A phenylalanine on a β-strand of the GIY-YIG domain-containing protein lent an aromatic surface to a site otherwise rich in acidic side chains. This protein was the target for an antibody Fv, whose variants were compared one at a time with the best design so far, here called the template. All structures and effects on binding were computed, and none was measured.

The target sequence was: MEYFVYIIYSQTLDRYYIGHYQNIEERIQRHNQGNGASYTKKAKDWELRYTEAFDTRAEANQRELSIKKKKSRKYIEWIIANNNHE

The starting Fv was: VH: EVQLVESGGGLVQPGGSLRLSCAASGLTIRRNVMSWVRQAPGKGLEWVSVFKGSSRTNNADSVKGRFTISRDNSKNTLYLQMNSLRAEDTAVYYCARAKGAGGMGVWGQGTTVTVSS VL: DIQMTQSPSSLSASVGDRVTITCRASQSIYTLLNWYQQKPGKAPKLLIYAASNLQSGVPSRFSGSGSGTDFTLTISSLQPEDFAIYYCQEGNLLSLRFTFGPGTKVDIK

This is the structural model for those sequences.
Amino acid sequence: MEYFVYIIYSQTLDRYYIGHYQNIEERIQRHNQGNGASYTKKAKDWELRYTEAFDTRAEANQRELSIKKKKSRKYIEWIIANNNHE
Amino acid sequence: EVQLVESGGGLVQPGGSLRLSCAASGLTIRRNVMSWVRQAPGKGLEWVSVFKGSSRTNNADSVKGRFTISRDNSKNTLYLQMNSLRAEDTAVYYCARAKGAGGMGVWGQGTTVTVSS
Amino acid sequence: DIQMTQSPSSLSASVGDRVTITCRASQSIYTLLNWYQQKPGKAPKLLIYAASNLQSGVPSRFSGSGSGTDFTLTISSLQPEDFAIYYCQEGNLLSLRFTFGPGTKVDIK
């Protein structure tokens, strides 16, 4: 069983959101239907920009938190960019 | 640096089978979305198959039921098993890594498959 | 399934010209559209990802714009090395489906 960290983007808000889940498709549908977190309810055009796989929920959660703690749009954009580094 | 190297192409008769390999270095295929893309002579690019995570895969409709993408993480190698080959499968086959917005920024050099009597 | 079209299918232009290539998706793909350059005998090279983001190492004369169904690649001042075929590509990391447009050939006069 595996877990995914995902970074979604809304053009309407020009904003990113980071989360982790086992079923990313269901979660993005919920975001776009207004059933997501308070922050994501403000748009219905969320698109999946980046995904990363992990073996455990704990690993995925740690990754999500580490990205959020940077509080840096440039860092999120660096993660999404087609760089050759891991 | 980062390299993808395809191999296993060749001449095969219609109805035959062939397995392509893509050896990766400088990236870990398990952590990446990996794709096969082909190009028939004088034609455009056509996405063929993709592997994500531990077991998530998808194939283009044109090859569904005939092609199977797989990988060996211990060898850091992606595979494409091609069965029931047809003349229209004749192409250069590329291995690529997809990342932001599904953009493919890392490509191999390609391996040529020719399906002909 | 998403169908992609490109216009024009080919064009000829002089060095220094502004070149515009369009790509249309059969339904909204938001900004999940990538652009590639391919020269004869070579693998494709990613130019633009997510509609408007310039790939590292790509000259700034290349730019992309658009969202939804209509997208544009612009070369602000065509150079001799820009002779190539250009492809757009829809990338869906959710459904794991990727679709290339048919390509636009750019010839130098």

Antibody residues carry the prefix H: or L: for the heavy or light chain and are numbered sequentially along each. Residues without a prefix belong to the target.

The first mutant, H:Arg56Tyr, was predicted to diminish binding sharply. In CDR-H2, the arginine had formed a salt bridge with Glu2, rested against Phe4 and hydrogen-bonded to the backbone of Gln22. Tyrosine could not supply that charge, which may have mattered in this template, but the mutant could not be placed reliably on the target and the cause remained uncertain.

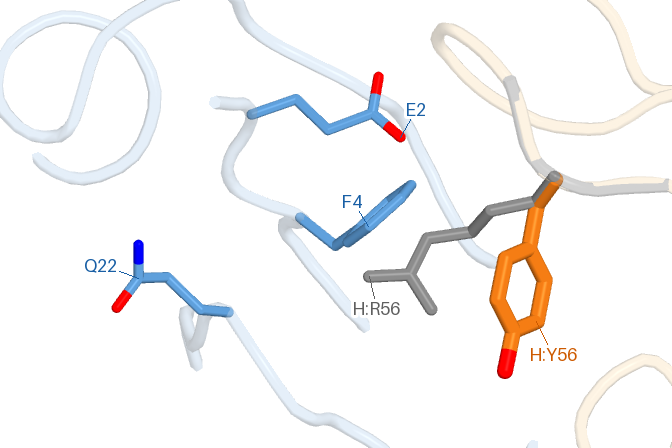
H:Arg56Tyr is laid onto the earlier pose near Glu2, Phe4 and Gln22, with the old side chain gray, the new one orange and target residues blue. The close-ups each come from a single predicted structure, whose polar contacts are dashed; some don't hold up in repeat predictions, and the text doesn't count them.

H:Lys52Arg/H:Lys99Asn gave a predicted loss. At H:52 in CDR-H2, arginine traded the lysine's contacts with Phe4 and Thr51 for a salt bridge to Glu25, while H:Arg56 lost Glu2 and Phe4. In CDR-H3, H:Lys99 had lain against Tyr50, Ala81 and Asn82 and hydrogen-bonded to the Ala81 backbone, whereas the shorter asparagine merely leaned on Ala81. The shares of the two swaps could not be separated.

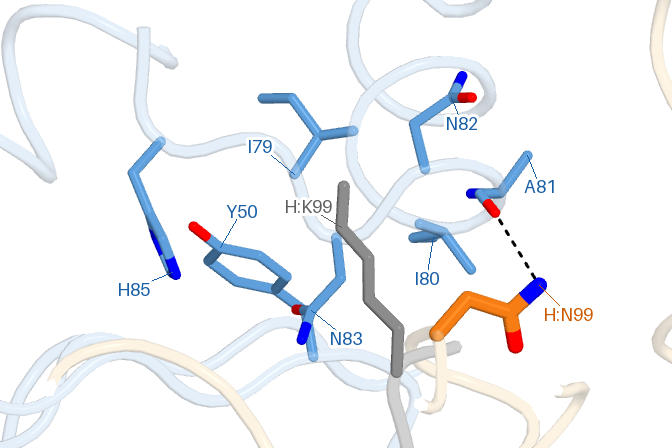
H:Lys99Asn is shown with Tyr50, Ala81 and Asn82.

H:Ser54Phe/L:Tyr49Leu/L:Leu94Gly was expected to reduce affinity greatly. H:Ser54 in CDR-H2 had hydrogen-bonded to Glu2, and the framework residue L:Tyr49 had covered Ala81. In CDR-L3, L:Leu94 had nestled among Ile24, Glu25, Ile28 and Leu48, a largely hydrophobic patch that glycine has no side chain to fill. With no dependable model of the complex, however, no single swap could be blamed.

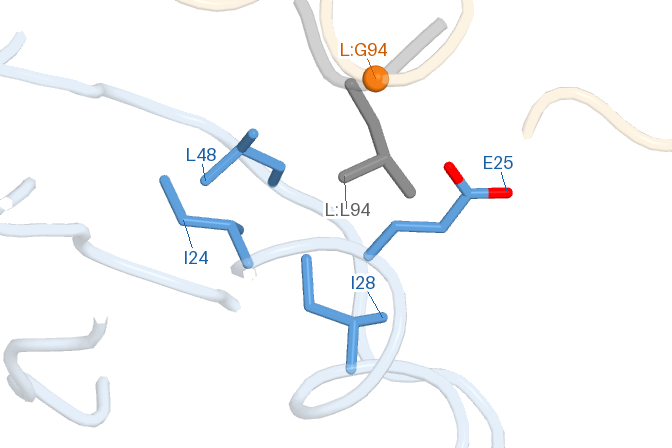
L:Leu94Gly is overlaid on the earlier pose beside Ile24, Glu25, Ile28 and Leu48.

H:Asn32Asp/H:Lys52Arg/L:Tyr30Arg was predicted to boost binding and became the template. H:Arg52 kept contact with Phe4, reached Ile24 and paired with Glu25. In CDR-L1, where tyrosine had lain against Asp45 and Glu47, L:Arg30 rested on Asp45 and hydrogen-bonded to its backbone. In CDR-H1, H:Asp32 gave up the asparagine's bond to Glu86 and found no lasting partner.

Nearby, H:Arg30 gained a salt bridge to Glu2 and H:Arg31 paired backbone to backbone with Ala53, although H:Arg56 lost its original contacts. The new arginines plausibly suited these acidic surfaces, but the gain belonged to the three swaps together.

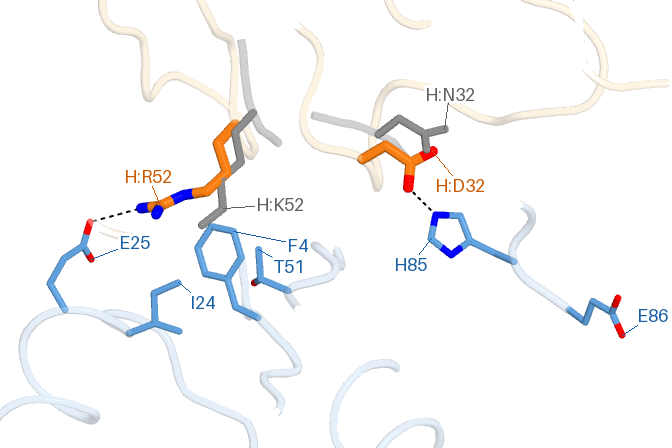
H:Lys52Arg and H:Asn32Asp are shown with Phe4, Ile24, Glu25 and Glu86.

A large predicted loss followed from H:Lys99Asn/L:Asn53Tyr. The lysine, by now lying against Tyr50, Asn82 and Asn83, gave way to an asparagine that touched only Ala81. In CDR-L2, L:Tyr53 replaced a glancing contact with Arg49 by hydrogen bonds to Tyr16 and Glu77. These evidently did not compensate for changes across the heavy chain, where H:Arg30 lost Glu2, H:Arg31 lost Ala53 and H:Arg52 lost Phe4.

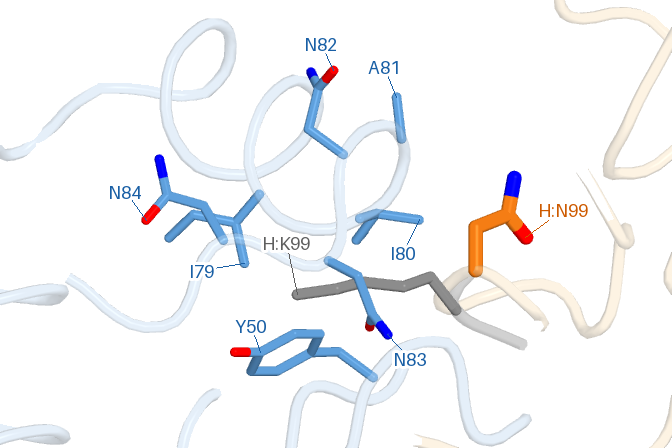
H:Lys99Asn appears among Tyr50, Ala81, Asn82 and Asn83.

H:Arg31Ala/H:Gly100Arg was predicted to be very harmful. H:Arg31 in CDR-H1 had lain along Glu52 and Phe54, and H:Gly100 in CDR-H3 had made a backbone hydrogen bond with Ile80. Alanine would remove most of the former surface, and arginine might crowd a loop lying so close to the target. Both explanations remained conjecture, since no trustworthy binding mode emerged.

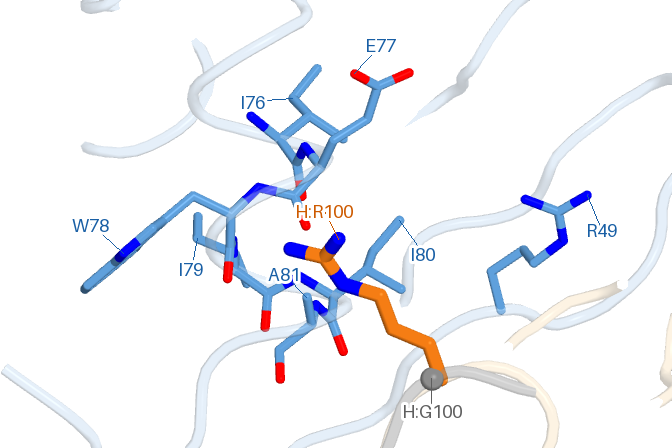
H:Gly100Arg is superimposed on the earlier pose near Arg49, Glu77, Ile80 and Ala81.

Alone, H:Lys99Asn was expected to reduce affinity substantially. The asparagine settled against Ile80 and Ala81 without a hydrogen bond, abandoning Tyr50, Asn82 and Asn83. The contacts with Glu2, Ala53 and Phe4 again disappeared, suggesting that in this template the one swap disturbed the seating of the whole heavy chain.

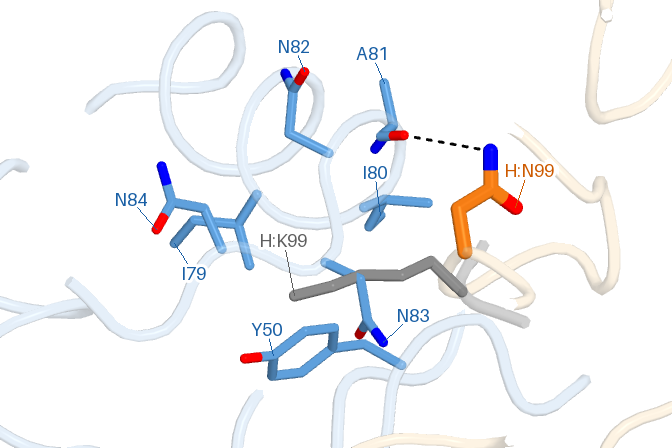
H:Lys99Asn is drawn with Tyr50 and the stretch from Ile79 to Asn84.

H:Lys99Asn/H:Gly103Ala/L:Asn53Tyr was likewise predicted to diminish binding severely. H:Asn99 touched only Ala81, L:Tyr53 again bonded to Tyr16 and Glu77, and neither glycine nor alanine at H:103 in CDR-H3 made a stable contact. The same heavy-chain contacts were lost, so the accompanying swaps had not rescued the asparagine.

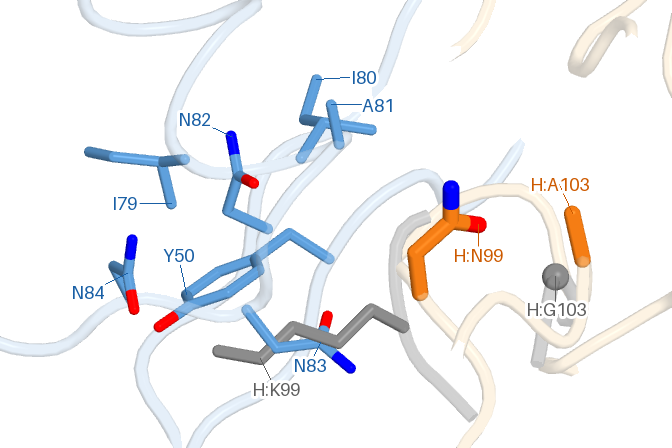
H:Lys99Asn and H:Gly103Ala are shown near Tyr50, Ala81, Asn82 and Asn83.

H:Lys99Gln was predicted to be harmless, though no improvement, and was not retained. Glutamine only brushed Tyr50, Thr51, Ile80 and Asn82. Its tolerance implied that a positive charge was dispensable here, and its extra length over asparagine may have helped in this setting.

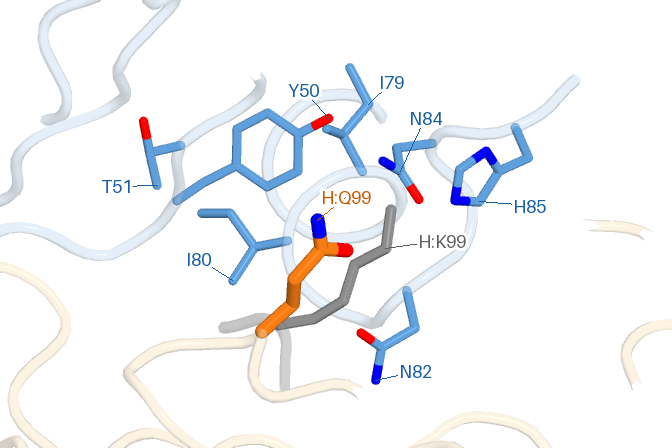
H:Lys99Gln is shown with Tyr50, Thr51, Ile80 and Asn82.

H:Arg56Tyr/L:Tyr49Val was expected to enhance affinity, and both swaps were carried forward. H:Arg56 had by then turned to Glu25, which H:Arg52 also engaged, so its charge may have become redundant. The tyrosine instead lay against Phe4, a natural partner for an aromatic ring.

L:Tyr49 had covered Ile80 and Ala81 and bonded to the Glu77 backbone, whereas the smaller valine only grazed Ile80 and Asn83. The backbones of H:Gly100 and H:Gly103 gained hydrogen bonds to Asn83, perhaps because CDR-H3 had more room. Neither swap was isolated in this template.

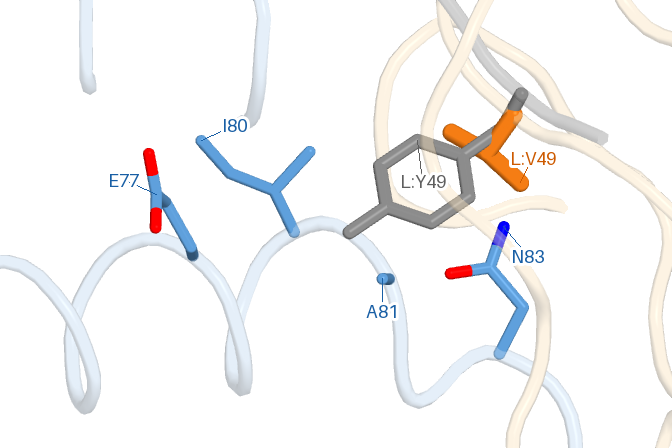
L:Tyr49Val is shown with Glu77, Ile80, Ala81 and Asn83.

For H:Arg97Tyr/H:Gly103Glu, the predicted loss was large. Both original residues, at opposite ends of CDR-H3, had hydrogen-bonded to Asn83. Tyrosine lacks arginine's flexible reach, and glutamate adds bulk and charge, so either might have displaced the target's C-terminal tail. The modelled complex was too uncertain to decide between them.

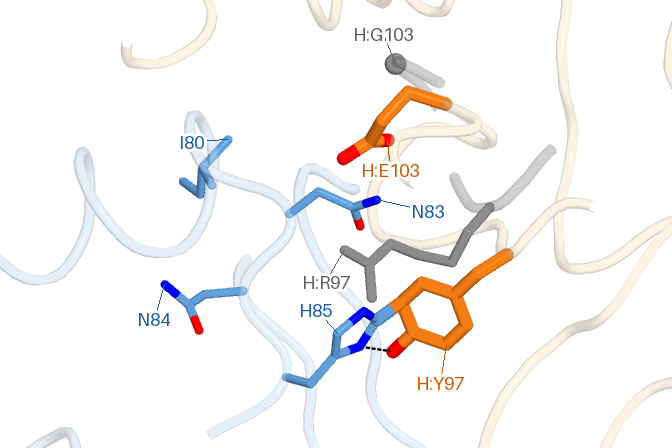
H:Arg97Tyr and H:Gly103Glu are drawn near Ile80, Asn83, Asn84 and His85.

Introduced alone into the current template, H:Lys99Asn was predicted to be helpful and was adopted. Where lysine had touched Tyr50 and Asn83, asparagine now hydrogen-bonded to the Ala81 backbone and fitted against Ala81, Asn82 and Asn83. H:Asp32 gained a bond to Asn83 as H:Arg97, H:Gly100 and H:Gly103 lost theirs, and the gain came despite H:Arg31 approaching the like-charged Arg63.

Only H:Arg56Tyr/L:Tyr49Val distinguished this background from the one in which the same swap had been costly. That pair presumably allowed the short amide to reach a backbone partner at the end of the helix.

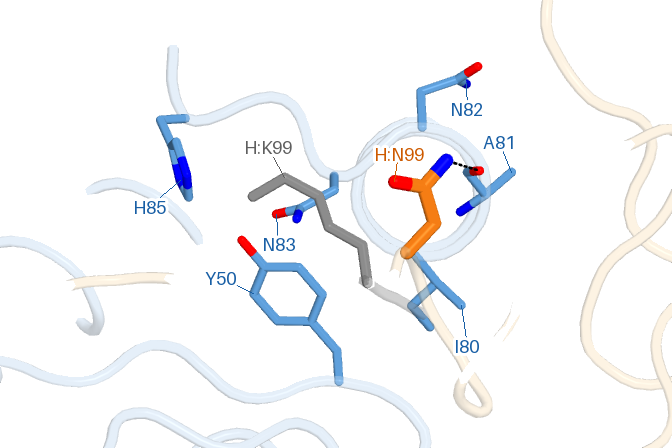
H:Lys99Asn is shown beside Tyr50, Ala81, Asn82 and Asn83.

H:Gly53Lys/L:Ser56Gly was predicted to diminish binding markedly. In CDR-H2, lysine pressed against Glu2 and Phe4, which glycine had only skimmed, and the contacts of H:Arg30 with Glu2 and H:Tyr56 with Phe4 vanished, as though crowded out. In CDR-L2, removing the serine hydroxyl cost hydrogen bonds to Trp78 and Asn82, leaving only the backbone bond to Asn82. Either change could have contributed.

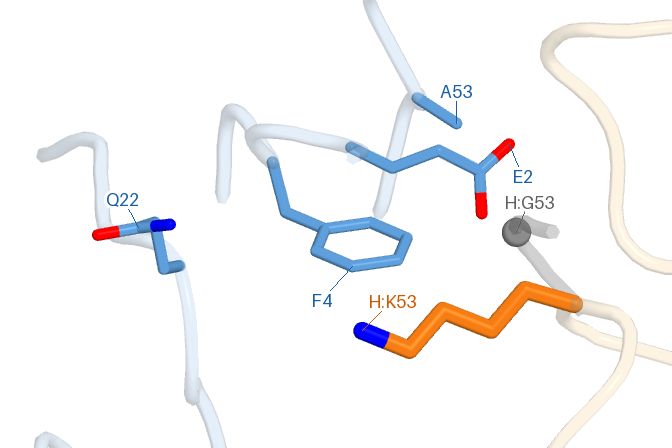
H:Gly53Lys is shown with Glu2, Phe4, Gln22 and Ala53.

H:Arg52Pro/L:Val49His/L:Leu94Val was expected to reduce affinity. Proline forfeited the Glu25 salt bridge and made only faint contact with Phe4, Thr51 and Ala53. Histidine kept Ala81 but lost Ile80, and the shorter L:Val94 no longer reached Ile24. New contacts from H:Ser55 to Glu2 and H:Tyr56 to Ile24 apparently fell short of offsetting the combined losses.

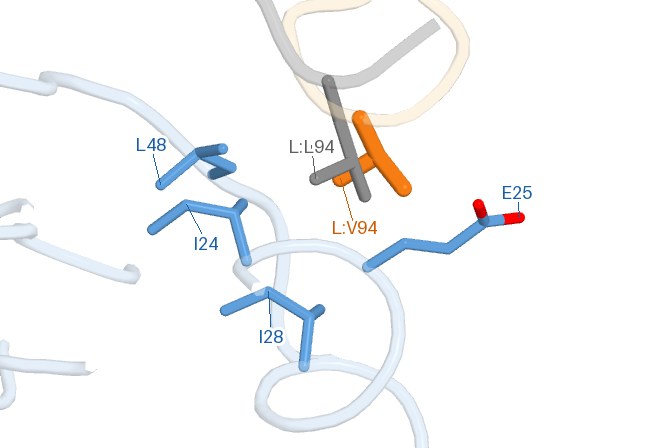
L:Leu94Val is shown against Ile24, Glu25, Ile28 and Leu48.

H:Asn99Ile was predicted to be harmful. Isoleucine still touched Ala81 but could not hydrogen-bond to its backbone through the side chain, and it lost Asn82 and Asn83. The bonds from H:Ala98 to Asn83 and L:Ser56 to Trp78 also went, consistent with a preference for a polar residue here.

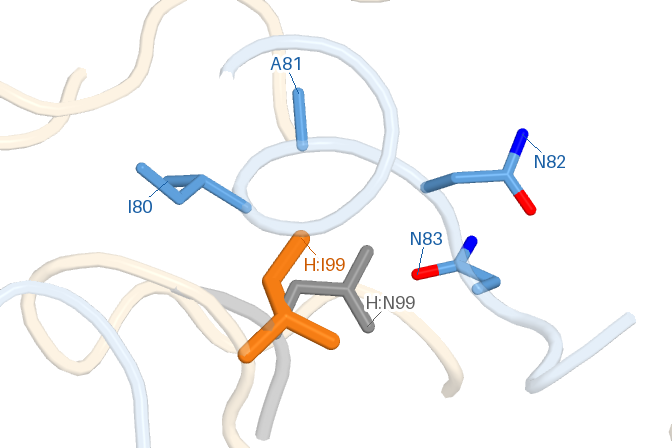
H:Asn99Ile is drawn with Ile80, Ala81, Asn82 and Asn83.

The best design combined H:Asn32Asp/H:Lys52Arg/H:Arg56Tyr/H:Lys99Asn/L:Tyr30Arg/L:Tyr49Val, a large predicted gain over the start, with a confidently modelled interface.

Its sequence was: VH: EVQLVESGGGLVQPGGSLRLSCAASGLTIRRDVMSWVRQAPGKGLEWVSVFRGSSYTNNADSVKGRFTISRDNSKNTLYLQMNSLRAEDTAVYYCARANGAGGMGVWGQGTTVTVSS VL: DIQMTQSPSSLSASVGDRVTITCRASQSIRTLLNWYQQKPGKAPKLLIVAASNLQSGVPSRFSGSGSGTDFTLTISSLQPEDFAIYYCQEGNLLSLRFTFGPGTKVDIK

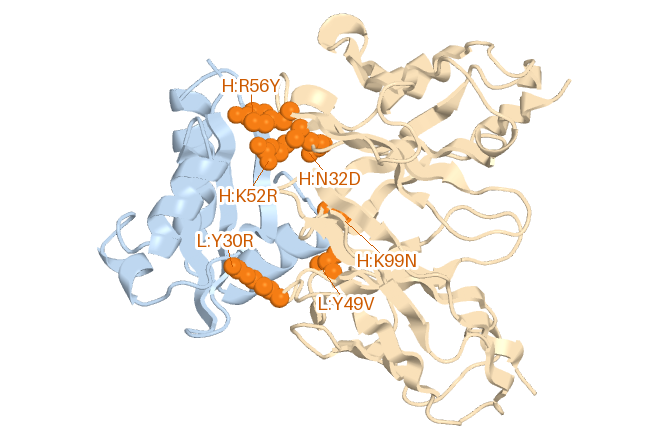
The final complex is shown with the target pale blue, the binder pale orange and the side chains that differ from the start as orange spheres.

Taken together, the predictions favored arginines facing the target's acidic residues: H:30 at Glu2 and Asp55, H:31 at Glu52, H:52 at Glu25 and L:30 at Asp45 and Glu47. They favored leucine at L:94 for the patch of Ile24, Ile28 and Leu48, and tyrosine at H:56 against Phe4, though only alongside the other retained swaps, including the compact L:Val49. Around the last helix and tail, they favored hydrogen bonding through H:Asp32, H:Arg97, H:Asn99, L:Ser56 and the CDR-H3 backbone, with asparagine preferred at H:99 only once H:Tyr56 and L:Val49 were present.

The predictions argued against isoleucine at H:99 and, less firmly because these swaps came in combinations, against enlarging H:Gly53, H:Ser54, H:Gly100 or H:Gly103, shortening H:Arg31 or L:Leu94, and removing the polar groups of H:Arg52, H:Arg97 or L:Ser56.